# Recognition of a PqqD family protein by an antibody Fv

The target was a PqqD family protein from Bacillota.

Target sequence: MYKLNEEKMFYDIADGQAIVINFVTGMYYGASALGSMVLDALMQGKAPKQIVDLIKNNEGCVVDIDQRVERFIAALTEKEIFISDDQPYSQESMGDFVVVDGDYSLELNEFAEVQDLLLADPVHDVEADMGWPRLKEED

Starting heavy chain (HC) and light chain (LC), each numbered sequentially: VH: EVQLVESGGGLVQPGGSLRLSCAASGYTFSSSILHWVRQAPGKGLEWIGGILPGIGMTIFSPKFKGRFTISADTSKNTAYLQMNSLRAEDTAVYYCARVPGPRNPGYWGQGTLVTVSS VL: DIQMTQSPSSLSASVGDRVTITCRASSSLSSIRVHWYQQKPGKAPKLLIYSNSNLQSGVPSRFSGSRSGTDFTLTISSLQPEDFATYYCQQGVVILTFGQGTKVEIK

The predicted pose of the binder on its target:
């Protein structure tokens, strides 16, 4: 199964989104809402096929979701965020993946400053002290 | 056996500066994130930022970046909060804390009061 | 910041009542871990429940935590006079988010 590279990485959830921090390089990683769900499933030891099946439960799921998940996981392993080991994948059930606003984007975003990742928070702009801009992505 | 002891609070005028200290003991200081959290009178808890002392990595709430800095001296097991350009709204009790994590039980210091008043 | 919506902001209850305090997360991610603190006037916060449902050592068993979807709940099964306090939920390890607090008053 895939596991977090704990020798180099912290995993956290902030503002409802998953983040990864490489404490050796100082780089920060974030993703779309769906990407956060994929990261969370990997943290729980789920197989790529299980993750794809969870996403496919949404009506109107994009036809290339298998390829998107494969590329996302490849990006995670290229950055050494996740590493594979010989342990079997988890068989525990997960809650459903609900895709918000039909957004099936699965891009890993990299930031040199944690403030840039935090400022991408889309929630509560009025409360955010003017410090919470959205993370920019292209579909 | 874990202890976090804040010090350096007091009365300061608006526009002034103050450095708070957090002396840590009973755990491996360099490998555990230490946070600063404040609480204004009658208000809730507000996260300022944290530091991983062994590599000097700091993370701030966007609200506080620029006026406050966090540092640590691993030879003294001490973290610091440097506060500049203080304002009346910075009046609070300041805590250093560790929050629960995989191998880290949560611990809070007793706090140190900072009063910003002319 | 406002990522943990905590409710109610205050409540008043009698000794022996069951009290429920809720924090709502902005997402349903399974790895979300919520911690609960009790704070009495003039004191530092005291950890009650960690990682959703684990009782901290030395905390009375009348305190419990649970999760249903995006809702994380602190329950006091039989309120005692010493439970007059403000309660906070908290999430995150590297980036911390607190609920705004719930003041519990005993009639």
């Amino acid at each position: 199964m895939y596991k977090l590279n704990e020798e180099k990485m912290f995993y956290d959830i902030a503002d409802g989104q998953a983040i990864v921090i490489n404490f050796v390089t100082g780089m920060y990683y974030g993703a779309s809402a769906l990407g956060s769900m994929v990261l969370d499933a990997l943290m729980q030891g789920k197989a790529p096929k299980q993750i794809v099946d969870l996403i496919k439960n949404n009506e109107g799921c994009v036809v290339d979701i298998d390829q998107r998940v494969e590329r996302f996981i490849a990006a995670l392993t290229e950055k050494e965020i996740f590493i594979s080991d010989d342990q079997p994948y988890s068989q525990e059930s997960m809650g459903d993946f609900v895709v918000v606003d039909g957004d099936y984007s699965l891009e890993l975003n990299e930031f040199a400053e944690v403030q840039d990742l935090l400022l991408a928070d889309p929630v509560h702009d009025v409360e955010a002290d003017m410090g919470w801009p959205r993370l920019k992505e292209e579909d | 056996e874990v202890q976090l002891v804040e010090s350096g609070g007091g009365l300061v005028q608006p526009g002034g500066s103050l450095r708070l200290s957090c002396a840590a003991s009973g755990y491996t200081f360099s490998s555990s994130i230490l946070h600063w959290v404040r609480q204004a009178p009658g208000k809730g808890l507000e996260w300022i930022g944290g530091i991983l002392p062994g590599i000097g990595m700091t993370i701030f709430s966007p609200k506080f970046k620029g006026r406050f800095t966090i540092s640590a001296d691993t030879s003294k097991n001490t973290a610091y909060l440097q506060m500049n350009s203080l304002r009346a709204e910075d009046t609070a009790v300041y805590y250093c804390a560790r929050v629960p994590g995989p191998r880290n039980p949560g611990y809070w210091g007793q706090g140190t009061l900072v009063t910003v008043s002319s | 910041d406002i990522q943990m919506t905590q409710s109610p902001s205050s409540l008043s209850a009698s000794v022996g009542d069951r009290v429920t305090i809720t924090c709502r997360a902005s997402s349903s991610l399974s790895s979300i871990r919520v911690h609960w603190y009790q704070q009495k006037p003039g004191k530092a916060p005291k950890l009650l429940i960690y990682s959703n449902s684990n009782l901290q050592s030395g905390v009375p068993s009348r305190f419990s935590g649970s999760r249903s979807g995006t809702d994380f709940t602190l329950t006091i099964s039989s309120l005692q006079p010493e439970d007059f306090a403000t309660y906070y939920c908290q999430q995150g390890v590297v980036i911390l988010t607190f609920g705004q607090g719930t003041k519990v008053e005993i009639k």

All structures and binding outcomes described here were predicted by computation rather than measured.

## CDR-H2 and CDR-L3 at the target's strands

With HC Ile59 edited to Leu, the first candidate was predicted to bind less strongly. Isoleucine had rested against target Tyr28 and Val114, whereas leucine found no lasting partner, and the binder shifted, losing hydrogen bonds to the backbone of target Gly16. Since the two side chains are isomers, shape probably mattered here. The starting design remained the parent sequence.

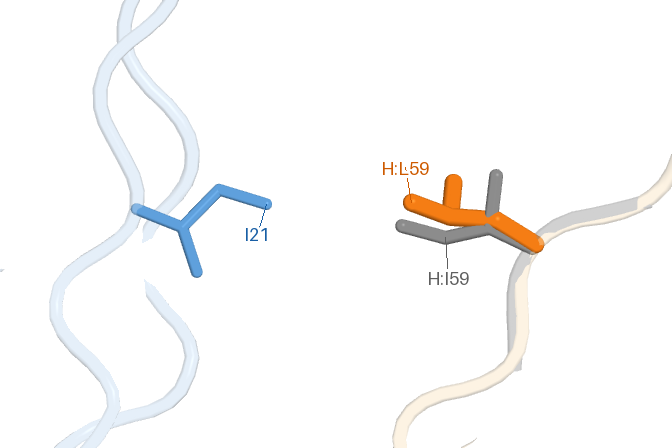
HC Ile59 to Leu near target Ile21, with the old side chain gray, the new one orange and the target blue. The close-ups each come from a single predicted structure, whose polar contacts are dashed; only those that persist from model to model count as bonds in the text.

Editing LC Val93 to Arg and LC Val94 to Tyr gave far poorer predicted binding. Both valines had made backbone hydrogen bonds to target Asp12, and LC Val94 had also nestled against target Phe10 and Ile21. The candidate could not be placed reliably and was dropped. Crowding was plausible, but neither edit was tested alone.

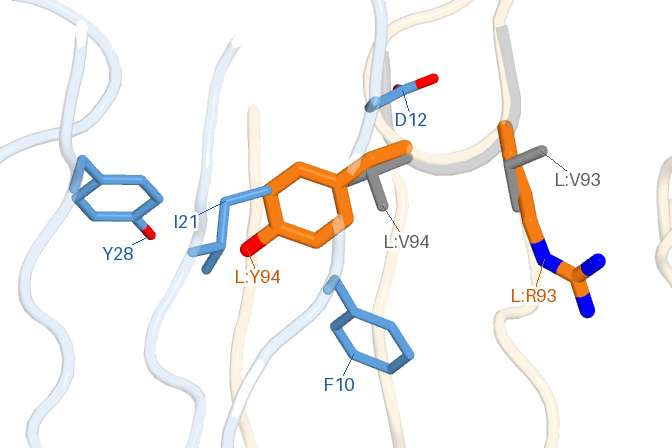
LC Val93 to Arg and LC Val94 to Tyr, overlaid on the parent pose beside target Phe10, Asp12, Ile21 and Tyr28.

## CDR-L1 and the helix around target Asp40

With LC Ser30 to Met, predicted binding improved. The backbone hydrogen bond to target Asp40 survived, and the longer, flexible side chain reached target Gln44. The binder also shifted, bringing LC Ile2 against target Ala14 and Asp15 while giving up hydrogen bonds to target Gly16, so the benefit may have extended beyond the edited site. This candidate became the parent sequence.

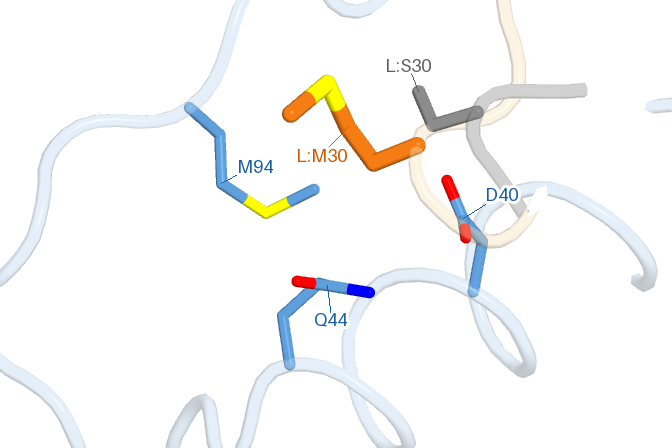
LC Ser30 to Met, with target Asp40, Gln44 and Met94.

The modelled interaction of the candidate carrying HC Met57 to Thr and LC Met30 to Ser lost strength against the parent sequence. The short threonine touched target Tyr28 in place of Ile21. The restored serine kept both of methionine's partners, but LC Leu29 lost target Ser36 and LC Ser31 lost a hydrogen bond to target Gln44. Either edit could have contributed, and neither was kept.

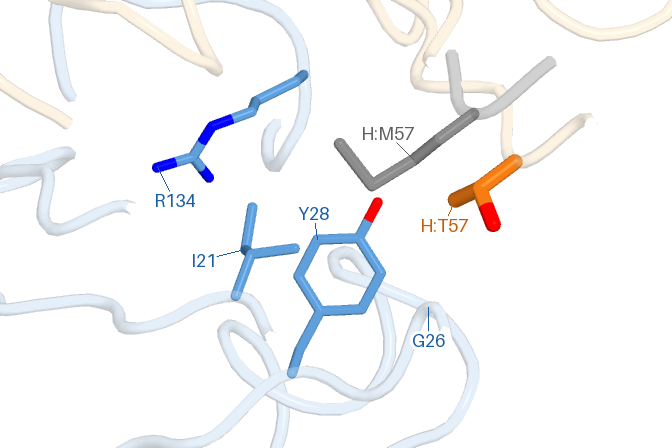
HC Met57 to Thr, with target Ile21, Gly26, Tyr28 and Arg134.

For LC Leu29 to Met with LC Val94 to Pro, computed binding was far lower. LC Leu29 had fitted among target Ile13, Ser36, Met37 and Asp40, but the candidate yielded no dependable structure. Proline lacks an amide hydrogen and constrains the backbone, so it may have disrupted hydrogen bonding to target Asp12, although the methionine could also have been responsible. Both edits were discarded.

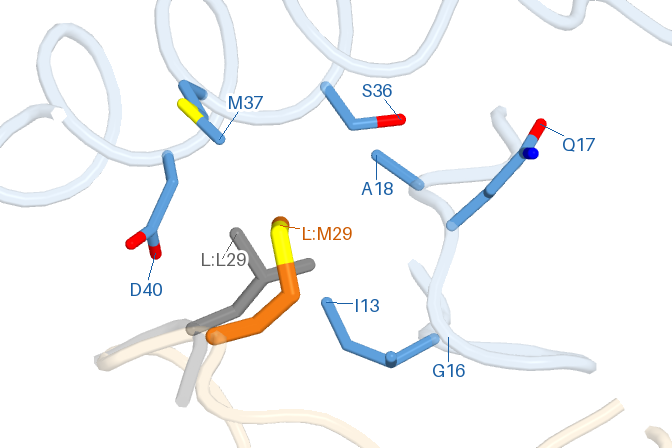
LC Leu29 to Met, overlaid on the parent pose among target Ile13, Ser36, Met37 and Asp40.

## CDR-H2 around target Ile21 and Tyr28

In models of the complex, the candidate with HC Met57 to Trp and LC Val93 to Asp bound more favorably than the parent sequence, which it replaced. Methionine had touched only target Ile21 in the parent, while the broad indole ring covered target Phe10, Ile21, Phe23 and Tyr28. A shift in pose also brought framework HC Trp47 and Ser61 against target Trp132.

LC Asp93 preserved the backbone hydrogen bond to target Asp12 but set a negative charge close to it. Aromatic packing therefore seemed the likelier source of the gain, though the edits were never separated.

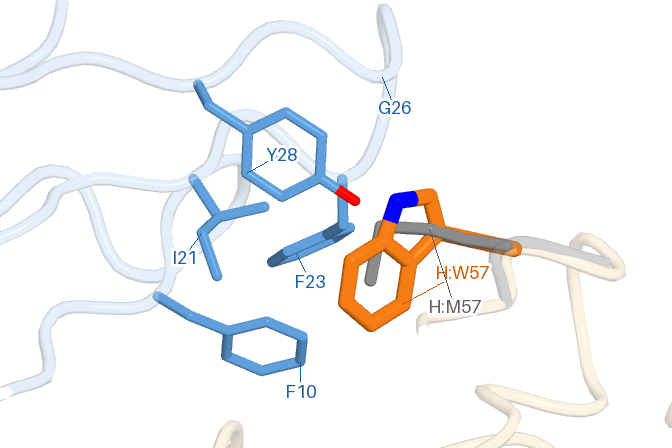
HC Met57 to Trp in the new pose, with target Phe10, Ile21, Phe23 and Tyr28.

When HC Ile59 was edited to Tyr and LC Ser27 to Ala, the binder was predicted to bind much less strongly. Alanine still lay against target Gly16, but tyrosine exchanged target Tyr28 and Val114 for Ile21. HC Trp57 moved from target Phe10 toward Gly26, and HC Trp47 and Ser61 lost target Trp132. The larger ring may have displaced the HC. The parent sequence stood.

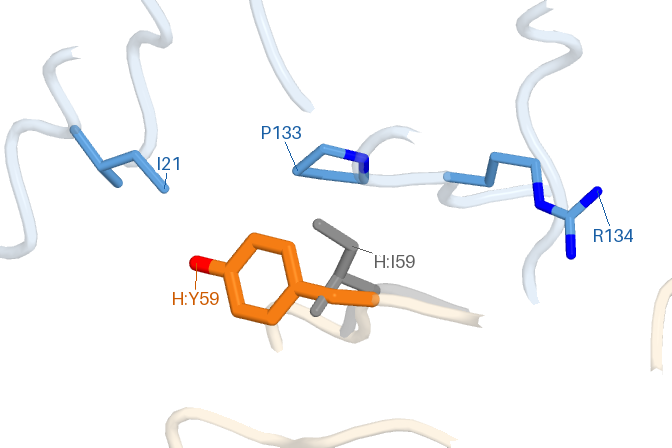
HC Ile59 to Tyr in the new pose, with target Ile21, Pro133 and Arg134.

Modelling HC Ile59 to Trp alone suggested far poorer binding, and the edit was rejected. Tryptophan met target Phe10 and Ile21 instead of Tyr28 and Val114. Again HC Trp57 lost target Phe10, and the same framework residues left target Trp132. An aromatic ring at HC position 59 apparently competed for surface that HC Trp57 already occupied.

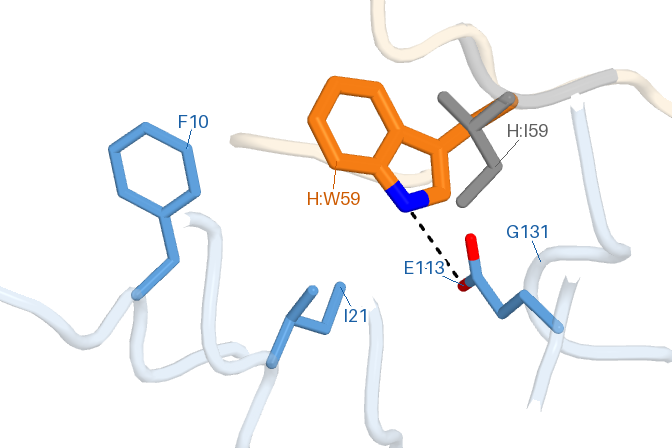
HC Ile59 to Trp in the new pose, with target Phe10, Ile21, Glu113 and Gly131.

## The LC loops and neighboring CDR-H2

With LC Ser27 to Asp and LC Ile95 to Tyr, predicted binding worsened sharply. The serine had sat against target Gly16, while the isoleucine had joined a backbone hydrogen bond to target Asp12 with packing against target Ala14, Ile19 and Trp132. No convincing arrangement emerged, leaving added bulk, or added charge near target Asp15, as conjectures. Neither edit was retained.

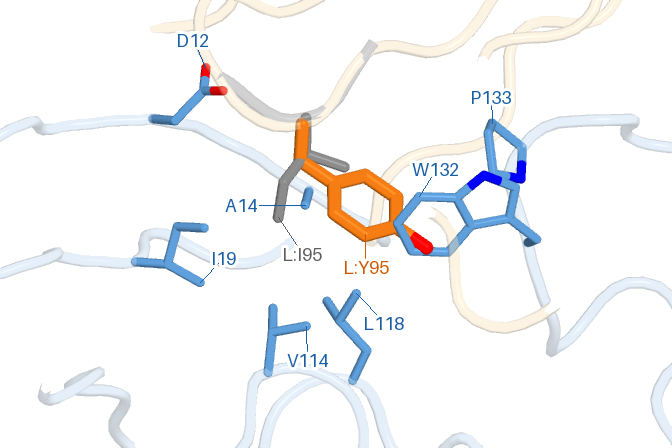
LC Ile95 to Tyr, overlaid on the parent pose near target Asp12, Ala14, Ile19 and Trp132.

The computed interaction of the candidate with HC Leu52 to Phe and LC Met30 to Ser lost much of the parent sequence's strength. Leucine had contacted target Phe10 and Phe23, and methionine target Asp40 and Gln44. The new pose was too uncertain to explain the loss. Serine had already compared unfavorably at LC position 30, so phenylalanine could not be singled out. The pair was set aside.

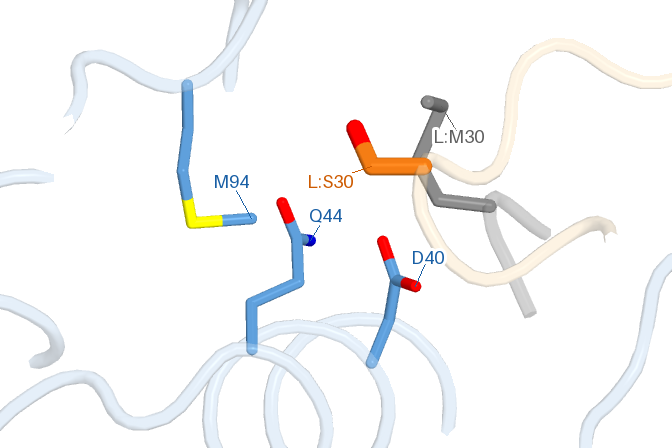
LC Met30 to Ser, with target Asp40, Gln44 and Met94.

For LC Ser27 to Ala with LC Ser31 to Arg, expected binding was far lower, and the parent sequence stayed. LC Ser27 had touched target Gly16, while LC Ser31 had lain against target Ile13 and hydrogen-bonded to target Asp40 and Gln44. Arginine could in principle pair with that aspartate but may have been too long for the site. No trustworthy complex was available to check this.

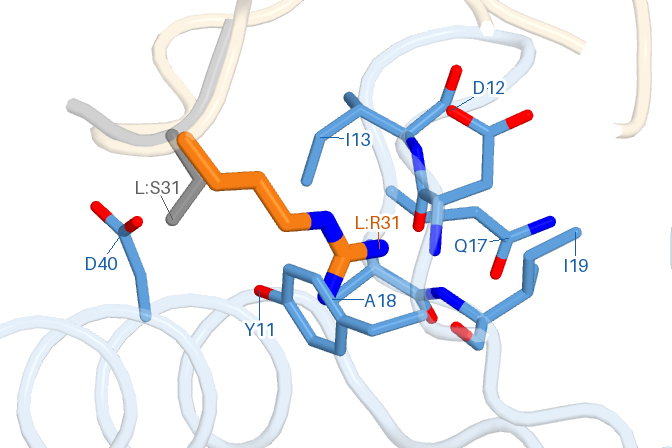
LC Ser31 to Arg, overlaid on the parent pose near target Tyr11, Ile13 and Asp40.

In the calculations, the LC Val94 to Ala candidate bound far less favorably than the parent sequence and was dropped. It had no well-defined pose. Alanine can make the same backbone hydrogen bond as valine, so the result suggested that valine's methyl groups, fitted against target Phe10, Asp12 and Ile21, helped anchor the loop.

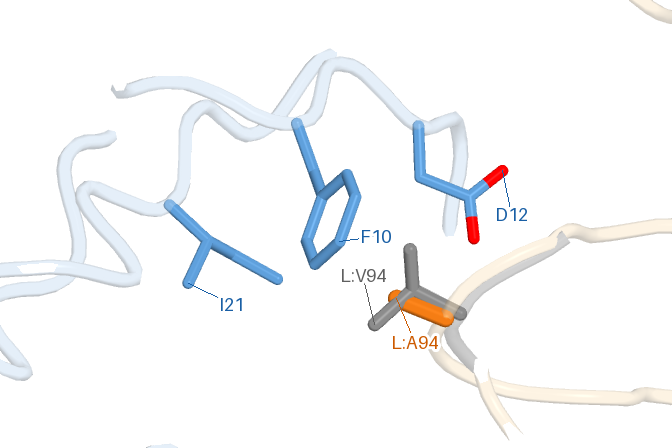
LC Val94 to Ala, overlaid on the parent pose beside target Phe10, Asp12 and Ile21.

Once LC Ser31 was edited to Asn and LC Val94 to Leu, the binder was expected to bind much less strongly. Both edits preserved chemical character while adding bulk, one beside target Asp40 and the other beside target Phe10 and Ile21. At least one site may have lacked room, though the binder could not be positioned with confidence. Neither edit went forward.

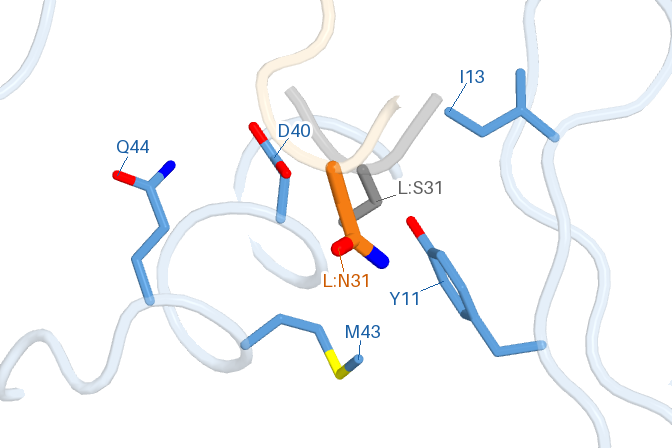
LC Ser31 to Asn, with target Tyr11, Ile13, Asp40 and Gln44.

## CDR-H2 at target Phe10 and Phe23

Evaluating HC Leu52 to Tyr with HC Ile55 to His suggested better predicted binding, and both edits were kept. Tyrosine retained leucine's contacts with target Phe10 and Phe23, and histidine retained isoleucine's with target Phe23. Elsewhere, HC Pro62 left target Gln115 and LC Ser31 left target Ile13. The contacts alone did not explain the gain, although rings may have suited the phenylalanines better than aliphatic side chains did.

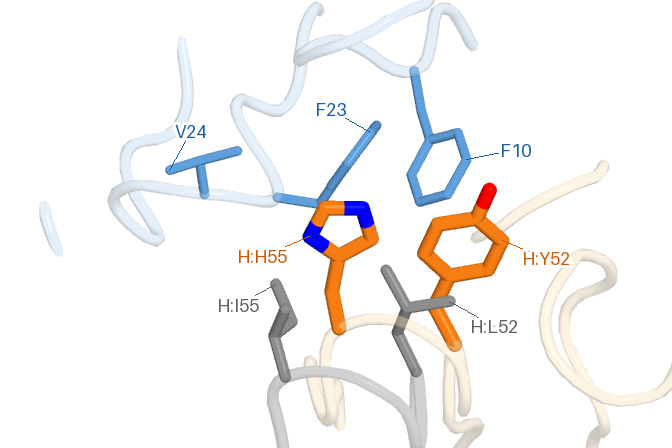
HC Leu52 to Tyr and HC Ile55 to His, with target Phe10, Phe23 and Val24.

## The interface as a whole

The best design carried HC Tyr52, His55 and Trp57 with LC Met30 and Asp93. Its interface was modelled with confidence, and it was predicted to bind far better than the starting design.

Final sequence: VH: EVQLVESGGGLVQPGGSLRLSCAASGYTFSSSILHWVRQAPGKGLEWIGGIYPGHGWTIFSPKFKGRFTISADTSKNTAYLQMNSLRAEDTAVYYCARVPGPRNPGYWGQGTLVTVSS VL: DIQMTQSPSSLSASVGDRVTITCRASSSLMSIRVHWYQQKPGKAPKLLIYSNSNLQSGVPSRFSGSRSGTDFTLTISSLQPEDFATYYCQQGDVILTFGQGTKVEIK

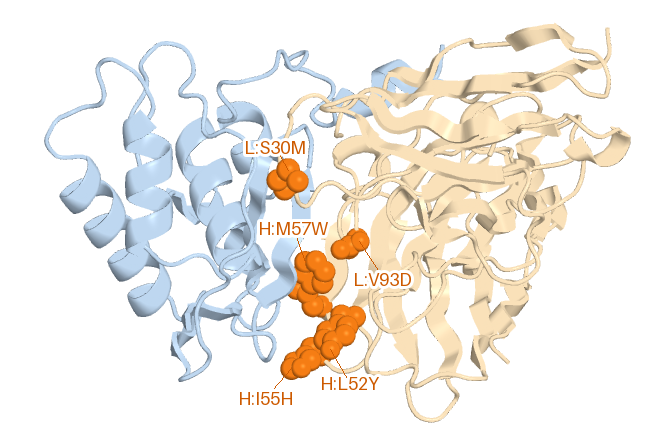
The final complex, with the target pale blue, the binder pale orange and the side chains changed from the start as orange spheres.

The predictions favored aromatic side chains at HC positions 52, 55 and 57, covering the hydrophobic patch of target Phe10, Ile21, Phe23 and Tyr28, although each arrived in a paired edit. Beside them, HC position 59 preferred isoleucine to leucine or a large ring.

In CDR-L3, the favored arrangement combined backbone hydrogen bonds to target Asp12 with the branched, nonpolar LC Val94 and Ile95. Every candidate that replaced LC Val94 fared far worse. Along the helix bearing target Asp40, the models favored LC Leu29, a long Met30 and a small, hydrogen-bonding Ser31. They argued against trimming LC Val94 or enlarging HC Ile59 and, less directly, against added bulk at LC positions 31, 94 and 95.